What Makes a Better Binder for a Glucosyltransferase: Sixteen Trials

The target is dolichyl-phosphate beta-glucosyltransferase from the Terrabacteria group; the chain shown may be one domain of it.

Target sequence: MPVHHDEPVLDLVVPVFNEEKDLEPNVRRLHAHLRDTFPYPFRITIADNASTDRTPHIAARLALDIPEVTSLRLPVKGRGRALRAAWSGSRAPVLAYVDVDLSTGLAALLPLVAPLISGHSDLAIGTRLAAGARVVRGPKREVISRCYNTLLHWALAVGFSDAQCGFKAVRRETAERLLPLVRDEHWFFDTELLVLAERAGLRIHEVPVDWVDDPDSSVDILATALADLRGIARMRRTPAAAGTRARRPRPAA

Starting binder: DDDDKKSEKKIVKVLKKVYKEFIDILDDDDDDDEDDYLFLIAMLLFVYLILKLQNDDDDDKRRRRR

The predicted pose of the binder on its target:
């Protein structure tokens, strides 16, 4: 079988909103890491989530400068909307995302995607909460994170340890199956994807990550938590319609 | 003292909004049971925790600036 190096095995999405300061140095660092360590063709997709600063201009320049980089821009703000658009438009067999601030240590990237390339797992997540994770985080944020994931586990009967780590991957065939069912267009998007994956009996691989919190993060913790709680409440209300065994694959005729 | 009372009034106002929003969601399902009310209580406790921890962070920052 001929190998066509212009077809990426991995499409790594970097969703961004108003990141003019961090975008270029971190995309170049991400690109250098993948070039040096990833043994297959790859793409980095900058998904500009309706930025109002210089972010789109920087993204466009990076796409011109670096052959493996492309960009797309969405006109309406929504982190989940941006991930959906980038993943739905990709033909790479493995789809992933990483936060642009690179709070996650990049050494975990190959361990994250390798089980999906081999077919051992259907999805993979980084986790800040598992044994082996080396996390620099304030104790208050640690408590909030553990309480949220405990609530999620209890409310939706999930087994994965960290819904909110910004470091996840999915096989394209899994994304094709699940993305039409995901309703959230914002921060709950990836959590909803994981819940749907568990309801469908799919395999989620977990990788402990090195993580350094950004103390200057602009994320509104309360607003984000409320949005996540609305998502959980919605999914509790619909499990009979969405989580039935009817979603299991049928044998081909 | 007055700052504490103002902070608690703000917390109660947020908790009332959360309660009103989520009780309507839960009441729309005729199959709702005790677990749905326990979930509402757990959500309110979690929101309360966030609000208390944010207030403590703000107090720490003001003290360190002095």
């Amino acid at each position: 079988m001929p190998v066509h190096h212009d077809e990426p095995v991995l499409d790594l999405v970097v969703p961004v909103f108003n990141e003019e300061k961090d975008l270029e140095p971190n995309v170049r660092r991400l690109h250098a890491h993948l070039r040096d360590t990833f043994p297959y063709p790859f793409r980095i997709t900058i998904a500009d989530n309706a930025s109002t600063d210089r972010t789109p201009h920087i993204a466009a320049r990076l796409a011109l400068d670096i052959p493996e980089v492309t960009s797309l821009r969405l006109p309406v703000k929504g982190r989940g909307r941006a991930l959906r658009a980038a993943w739905s438009g990709s033909r790479a067999p493995v789809l992933a995302y990483v936060d642009v601030d690179l709070s996650t240590g990049l050494a975990a990237l190959l361990p994250l995607v390798a089980p999906l390339i081999s077919g051992h797992s259907d999805l993979a997540i980084g986790t800040r909460l598992a044994a082996g994770a080396r996390v620099v985080r304030g104790p208050k944020r640690e408590v909030i994170s553990r309480c949220y994931n405990t609530l999620l586990h209890w409310a939706l009967a999930v087994g994965f340890s960290d819904a909110q780590c910004g470091f996840k991957a999915v096989r394209r065939e899994t994304a094709e199956r699940l993305l039409p069912l995901v309703r959230d267009e914002h921060w709950f998007f990836d959590t909803e994807l994981l819940v749907l994956a568990e309801r469908a009996g799919l395999r989620i691989h977990e990788v402990p990550v090195d993580w350094v919190d950004d103390p200057d993060s602009s994320v509104d913790i309360l607003a984000t938590a409320l949005a996540d709680l609305r998502g959980i409440a919605r999914m509790r209300r619909t499990p009979a319609a969405a989580g039935t065994r009817a979603r299991r694959p049928r044998p081909a005729a | 003292d007055d700052d504490d009372k103002k902070s608690e009034k703000k917390i109660v106002k947020v908790l009332k909004k959360v309660y009103k929003e989520f009780i309507d969601i839960l009441d729309d399902d005729d199959d709702d049971d005790e677990d749905d009310y326990l979930f509402l209580i757990a959500m309110l406790l979690f929101v309360y925790l966030i609000l208390k921890l944010q207030n403590d962070d703000d107090d720490d920052k003001r003290r360190r600036r002095r």

No binder here has been made or tested in a laboratory: the structures and the binding outcomes alike are computed predictions.

Q: The first trial carries three mutations, E21K, I25H and L38R. In the binder's first helix, E21 rests against the target's R230 and forms a salt bridge with it, while I25 only grazes the target's A233 and R237. In the second helix, L38 lies against the target's W154. My supervisor asked me to check this, so I would be grateful for your help: is the E21K, I25H, L38R version of the binder a better binder than the running best, which is the starting design?

A: No, it's predicted to be a poorer binder, so the starting design stays the running best. K21 has no steady contact with the target, H25 just grazes R237, and R38 still lies against W154. The binder's neighboring F22 also loses its contacts with L229, R230 and A233, although the backbone of D35 gains a hydrogen bond to R236. A likely reason is charge: E21 attracts R230, whereas a lysine there would repel it. The three mutations came together, so the blame can't be pinned on one.

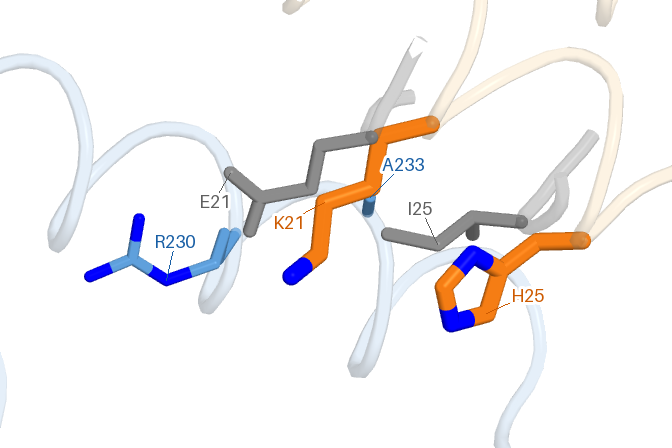
Close-up of E21K and I25H, with the old side chains in gray, the new ones in orange and the target's R230 and A233 in blue. Each close-up shows one of several predicted models, with close polar atoms joined by dashes; the text counts only contacts that most of the models share.

Q: The next trial makes one mutation, V14F, in the first helix. V14 is a small greasy residue that only brushes the target's L222. Where does the V14F variant land relative to the running best?

A: On par, by prediction, and the starting design is kept. F14 reaches further than valine did and now sits against both L222 and L226. Two binder neighbors gain contacts as well, V18 with L226 and I25 with A233. Greasy against greasy is sensible chemistry, but the contacts don't explain why the additions bring no predicted gain.

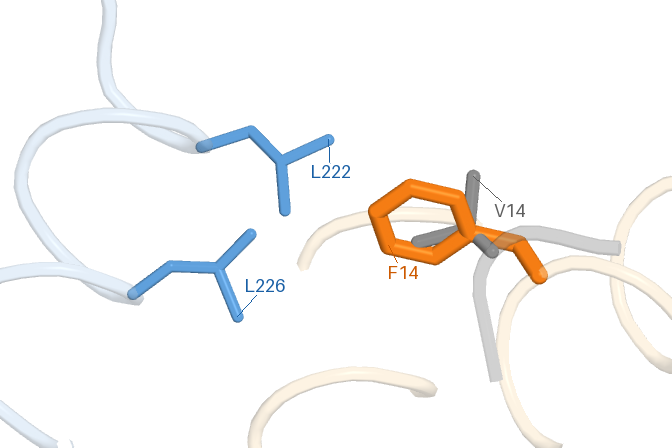
Close-up of V14F, with the target's L222 and L226.

Q: Now D24E, also in the first helix. D24 has no steady contact with the target. May I ask you to tell me whether the D24E variant binds the target less or more avidly than the running best?

A: Equally avidly, according to the prediction, so the starting design is still the one to build on. E24 makes no steady contact either. The likely reason is that the mutation keeps the same negative charge at a position away from the target, and so changes little that the target can feel.

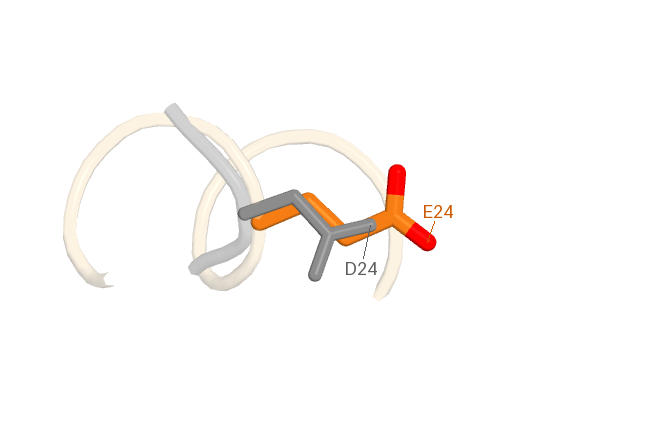
Close-up of D24E, where no target residue is close enough to be drawn.

Q: This trial combines D29E, L38K and F39V. D29, in the loop between the helices, just brushes the target's R237. In the second helix, L38 lies against W154, and F39 is a major contact, touching L151, W154, A155, I232, A233 and R236. Can the D29E, L38K, F39V variant out-bind the running best?

A: No, it's predicted to tie, and the starting design is retained. E29 loses the light touch on R237, and K38 keeps its place against W154. V39 holds on to only W154, A155 and R236. Meanwhile the binder's I25 and L26 gain contact with A233, and A42 gains contact with W154. These gains may offset what the smaller valine gives up, though the trio can't show what each mutation does alone.

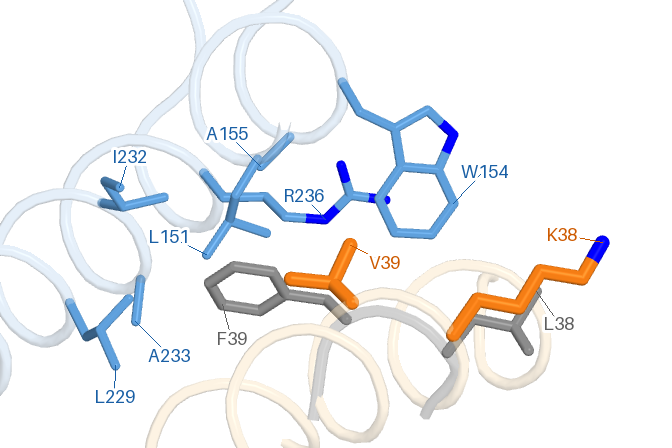
Close-up of L38K and F39V, with the target's L151, W154, A155, L229, I232, A233 and R236.

Q: Here L38V is tried by itself. L38, near the start of the second helix, lies against the target's W154. Does the L38V variant show enhanced affinity over the running best?

A: No, the predicted affinity is comparable, and the starting design carries on. V38 still rests against W154, and the binder's V18 picks up a contact with L226. Both leucine and valine are greasy, so a likely reading is that either one satisfies this spot beside the aromatic ring.

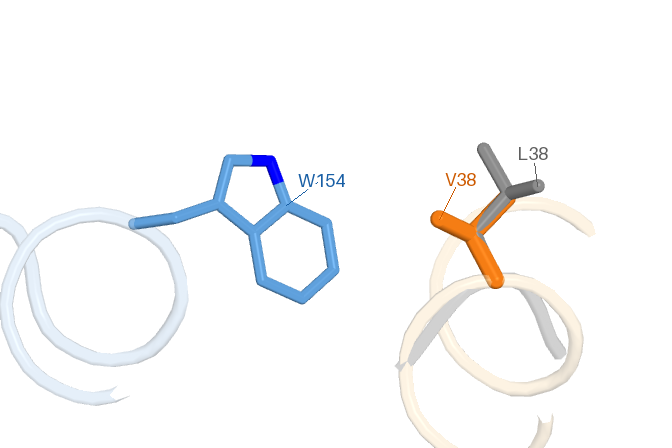
Close-up of L38V, with the target's W154.

Q: Three mutations in the second helix come next: F39L, L53M and D56E. F39 has the broad set of contacts described above, L53 sits against the target's K140 and I144, and D56 only grazes K140. Is F39L, L53M, D56E likely to be harmful to binding?

A: No, it's likely neutral by prediction, and the starting design remains the running best. L39 keeps L151, W154, A155 and R236 but gives up I232 and A233. M53 keeps both of its partners, and E56 now forms a salt bridge with K140. Around them, I25 gains A233, A42 gains W154 and M43 gains I232, while L49 loses C147. The gains and losses plausibly cancel, with leucine still greasy enough to fill much of phenylalanine's place.

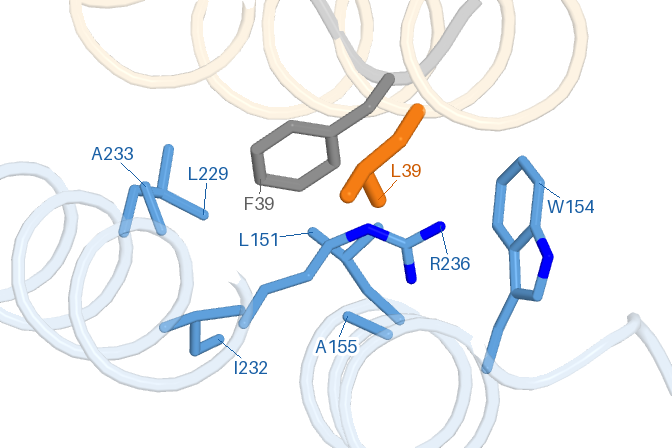
Close-up of F39L, with the target's L151, W154, A155, L229, I232, A233 and R236.

Q: This trial joins F22L, M43S and L53F. F22, in the first helix, touches the target's L229, R230 and A233. In the second helix, M43 sits against L229, and L53 against K140 and I144. My supervisor asked me to check this one too: is the F22L, M43S, L53F version of the binder a better binder than the running best?

A: Yes, it's predicted to be the better binder, and all three mutations are carried forward. L22 keeps L229 and R230 but not A233, S43 still touches L229, and F53 adds V143 to its two old partners. V18 gains L226, and I25 gains R230 and A233. In exchange, E21 no longer rests against R230 and L49 loses C147. The larger F53 may help by covering more greasy surface, but the mutations were not separated, so none can claim the credit.

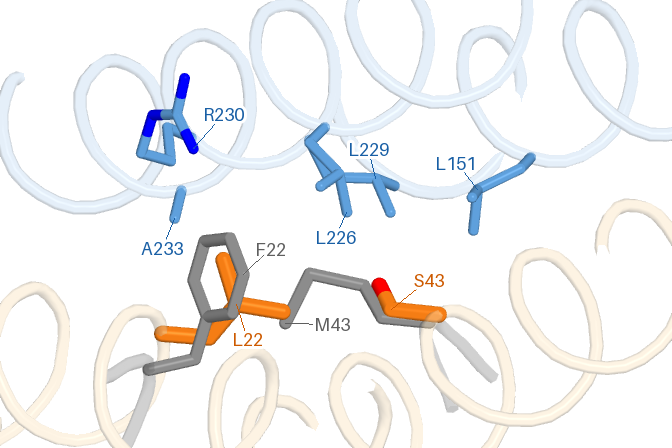
Close-up of F22L and M43S, with the target's L151, L226, L229, R230 and A233.

Q: On the new running best, the trial is L26W, F39V and D56E. L26, in the first helix, sits against the target's A233 and R237. F39 still has its broad contacts, and D56 now forms a salt bridge with K140. Where does the L26W, F39V, D56E variant land relative to the running best?

A: Below it, by prediction, so the L22, S43, F53 design is kept. W26 holds A233 and R237, and its side chain adds a hydrogen bond to the backbone of A233. E56 keeps the salt bridge. V39, however, is left with only A155 and R236, and V47 loses L226. The thinner greasy contact is a possible reason, but F39V sat in an earlier trial that tied, so it can't be blamed by itself.

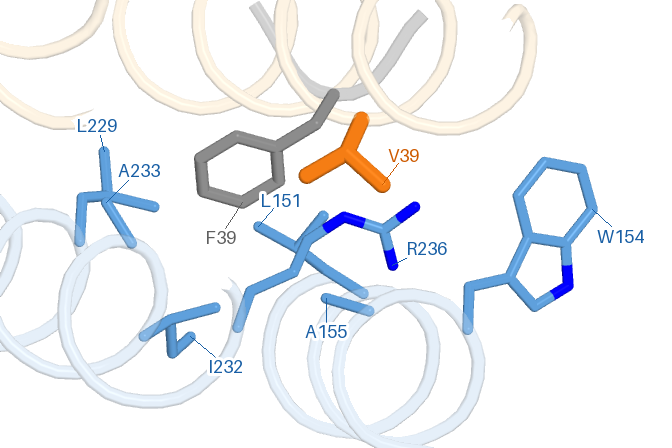
Close-up of F39V, with the target's L151, W154, A155, L229, I232, A233 and R236.

Q: Next come D29A, F39P and Q54R. D29, in the loop, has no steady contact with the target in the running best. F39 has its broad contacts, and Q54, in the second helix, just brushes I221 and L222. May I ask you to tell me whether the D29A, F39P, Q54R variant binds the target less or more avidly than the running best?

A: Far less avidly, by prediction, and the running best is unchanged. The model doesn't settle on a trustworthy placement of this binder, so no new contacts can be read from it. Proline fits poorly within a helix, and F39P puts one in the second helix, which makes it a likely culprit. The other two mutations were present too, so this is an inference.

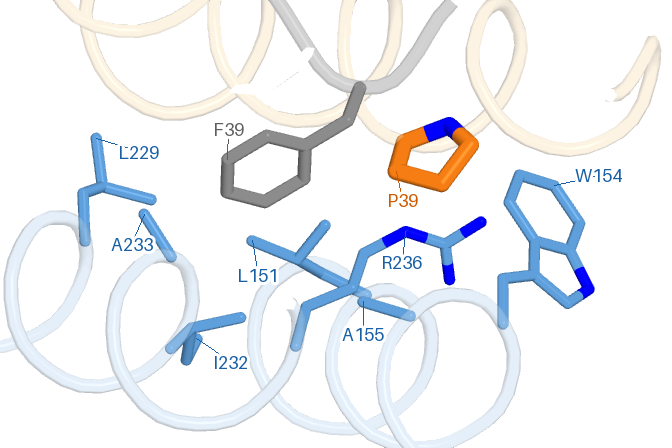
Close-up of F39P, with the target's L151, W154, A155, L229, I232, A233 and R236.

Q: A single mutation now, S43T in the second helix. S43 touches the target's L229. Can the S43T variant out-bind the running best?

A: No, it's predicted to fall short, and S43 stays. T43 still touches L229, but contacts disappear around it: L22 loses L229, I25 loses R234 and I50 loses I221. The extra bulk of threonine may unsettle its neighbors. Size can't be the whole story, though, because the starting design carried the larger M43 here, alongside a different residue 22.

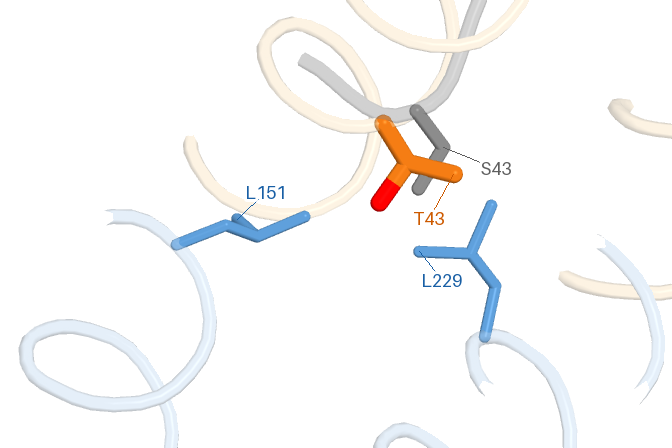
Close-up of S43T, with the target's L151 and L229.

Q: This trial holds I25E, L26W and D28G. In the first helix, I25 sits against the target's R230, A233 and R234, and L26 against A233 and R237. D28, in the loop, has no steady contact. Does the I25E, L26W, D28G variant show enhanced affinity over the running best?

A: No, the predicted affinity is diminished, and the running best holds. E25 keeps A233 and R234, and its backbone gains a hydrogen bond to R237. W26 merely skims R237, G28 touches nothing steadily, and V47 loses L226, while E21 regains its contact with R230. Lost greasy contact is the likely reason, with the share of each mutation unknown.

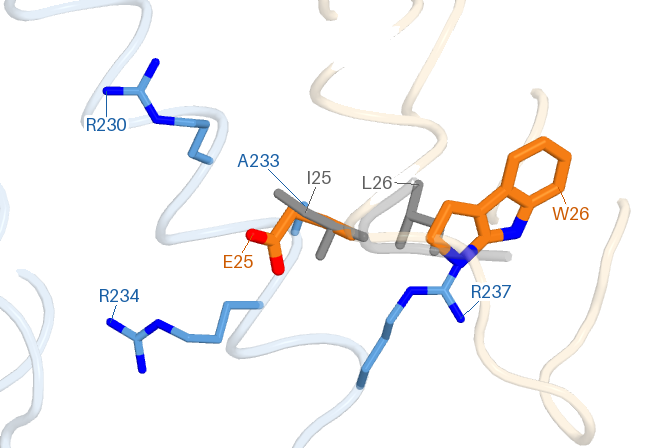
Close-up of I25E and L26W, with the target's R230, A233, R234 and R237.

Q: The trio here is L26N, L51H and Q54E. L26 sits against A233 and R237, L51 in the second helix sits against the target's L222, and Q54 brushes I221 and L222. Is L26N, L51H, Q54E likely to be harmful to binding?

A: Yes, likely very harmful by prediction, and the running best stands. N26 and H51 have no steady contact with the target, and E54 only brushes what Q54 did. L22 loses L229, I25 loses R234, V47 loses L226, and the binder's K17 ends up near R230, where like charges repel. Replacing two greasy contact residues with polar ones is the likely reason, though the trio leaves their shares open.

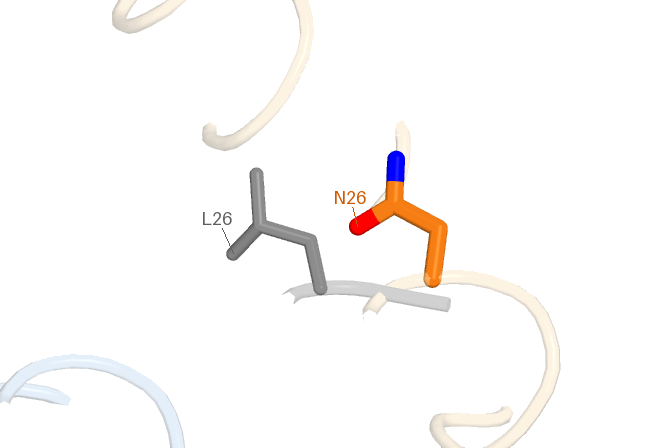
Close-up of L26N, with the old binder laid onto the new pose and no target residue close enough to be drawn.

Q: Now E21D in the first helix. E21 forms a salt bridge with the target's R230. My supervisor asked about this one as well: is the E21D version of the binder a better binder than the running best?

A: No, they're predicted to be on par, and E21 is kept. D21 forms the same salt bridge. Aspartate is shorter but carries the same negative charge, which is likely what matters opposite an arginine.

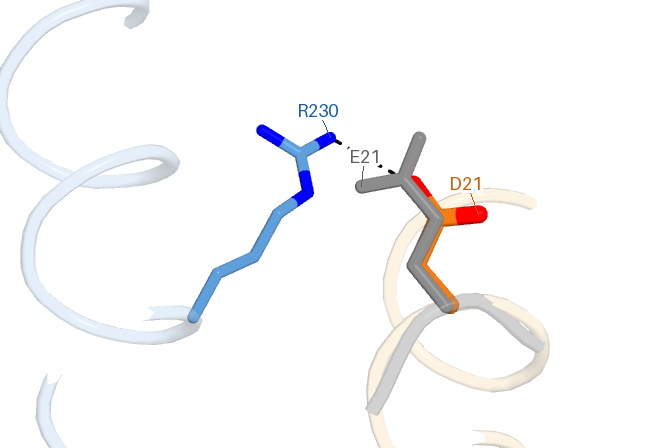
Close-up of E21D, with the target's R230.

Q: Next is V47I, in the middle of the second helix. V47 rests against the target's L226. Where does the V47I variant land relative to the running best?

A: On par, by prediction, so V47 stays. I47 keeps L226 and adds L222 and L229. The slightly larger greasy side chain suits these leucines, yet the contacts don't show why the extra reach earns nothing.

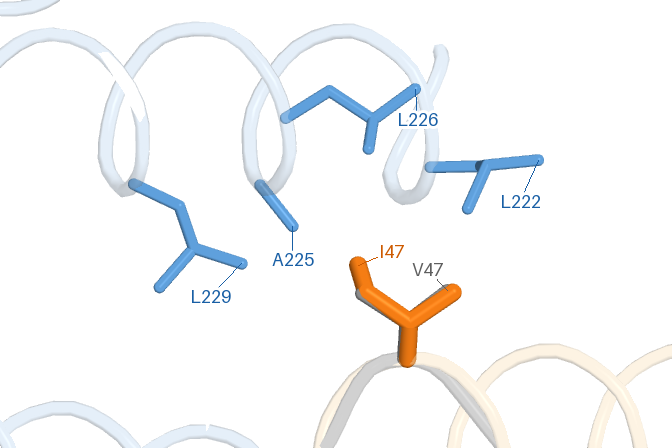
Close-up of V47I, with the target's L222, A225, L226 and L229.

Q: This trial is D32A, in the loop. D32 has no steady contact with the target and sits within a long run of acidic residues. May I ask you to tell me whether the D32A variant binds the target less or more avidly than the running best?

A: More avidly, by prediction, and D32A joins the running best. A32 touches nothing steadily itself, but its neighbors do more: D31 forms a salt bridge with R237, D33 forms one with R236, and F39 gains L229. Removing one charge from a crowd of like charges may let the remaining acids settle against the arginines.

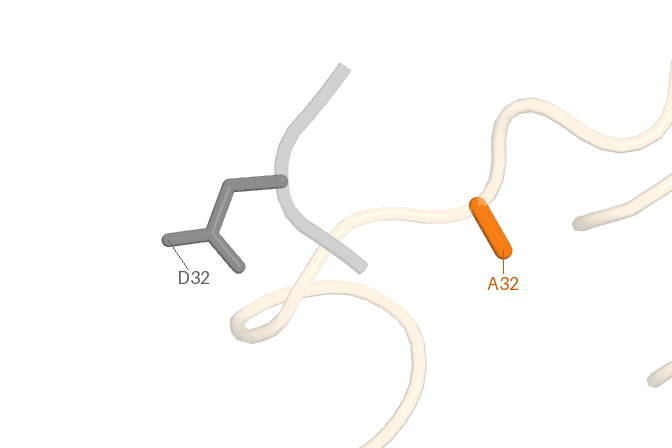
Close-up of D32A, with the old binder laid onto the new pose and no target residue close enough to be drawn.

Q: With A32 in place, the trial is D29E, in the same loop. D29 has no steady contact with the target. Can the D29E variant out-bind the running best?

A: No, it's predicted to tie, and D29 is kept. E29 makes no steady contact either. Same charge and no contact before or after is the likely reason that so little changes.

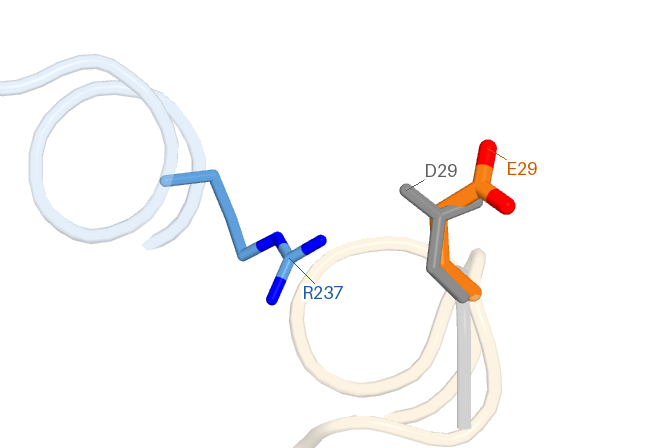
Close-up of D29E, with the target's R237.

The overall best is therefore the starting design with F22L, M43S, L53F and D32A, predicted to bind better than the start.

Final binder: DDDDKKSEKKIVKVLKKVYKELIDILDDDDDADEDDYLFLIASLLFVYLILKFQNDDDDDKRRRRR

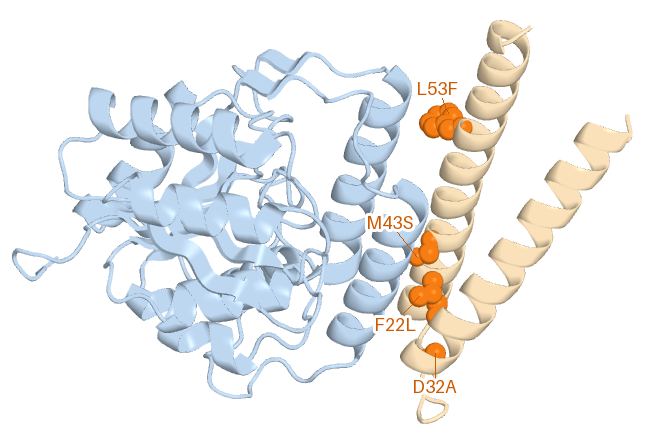
The whole final complex, with the target in pale blue, the binder in pale orange and the side chains that differ from the start as orange spheres.

What does this target want from a binder? The predictions favor a greasy core with acids around it. In the final model, L22, I25, L26, F39, F46, V47, I50, L51 and F53 cover the target's greasy patches, chiefly I144, L222, L226, L229 and A233. Positions 38 and 47 accept a swap between similar greasy residues. Position 39 tolerates leucine or valine in some company, but phenylalanine makes the broadest contact. F46 and I50 were never varied, so their importance rests on their contacts alone.

The target's arginines and K140 call for negative charge. An acid at position 21 pairs with R230, and aspartate serves as well as glutamate. D31, D33 and D36 face R236 and R237, and D57 faces K140. More acid is not always better, however: D32A, tested alone, is predicted to help.

The predictions advise against proline at 39, polar residues at 26 and 51, and a positive charge at 21, although each was tried only alongside other mutations. Tryptophan at 26 appears in two weaker variants, also in company. The case against threonine at 43 is firmer, since that mutation was tried alone. Finally, a new contact is no guarantee: V14F and V47I both add greasy contacts and are predicted only to tie.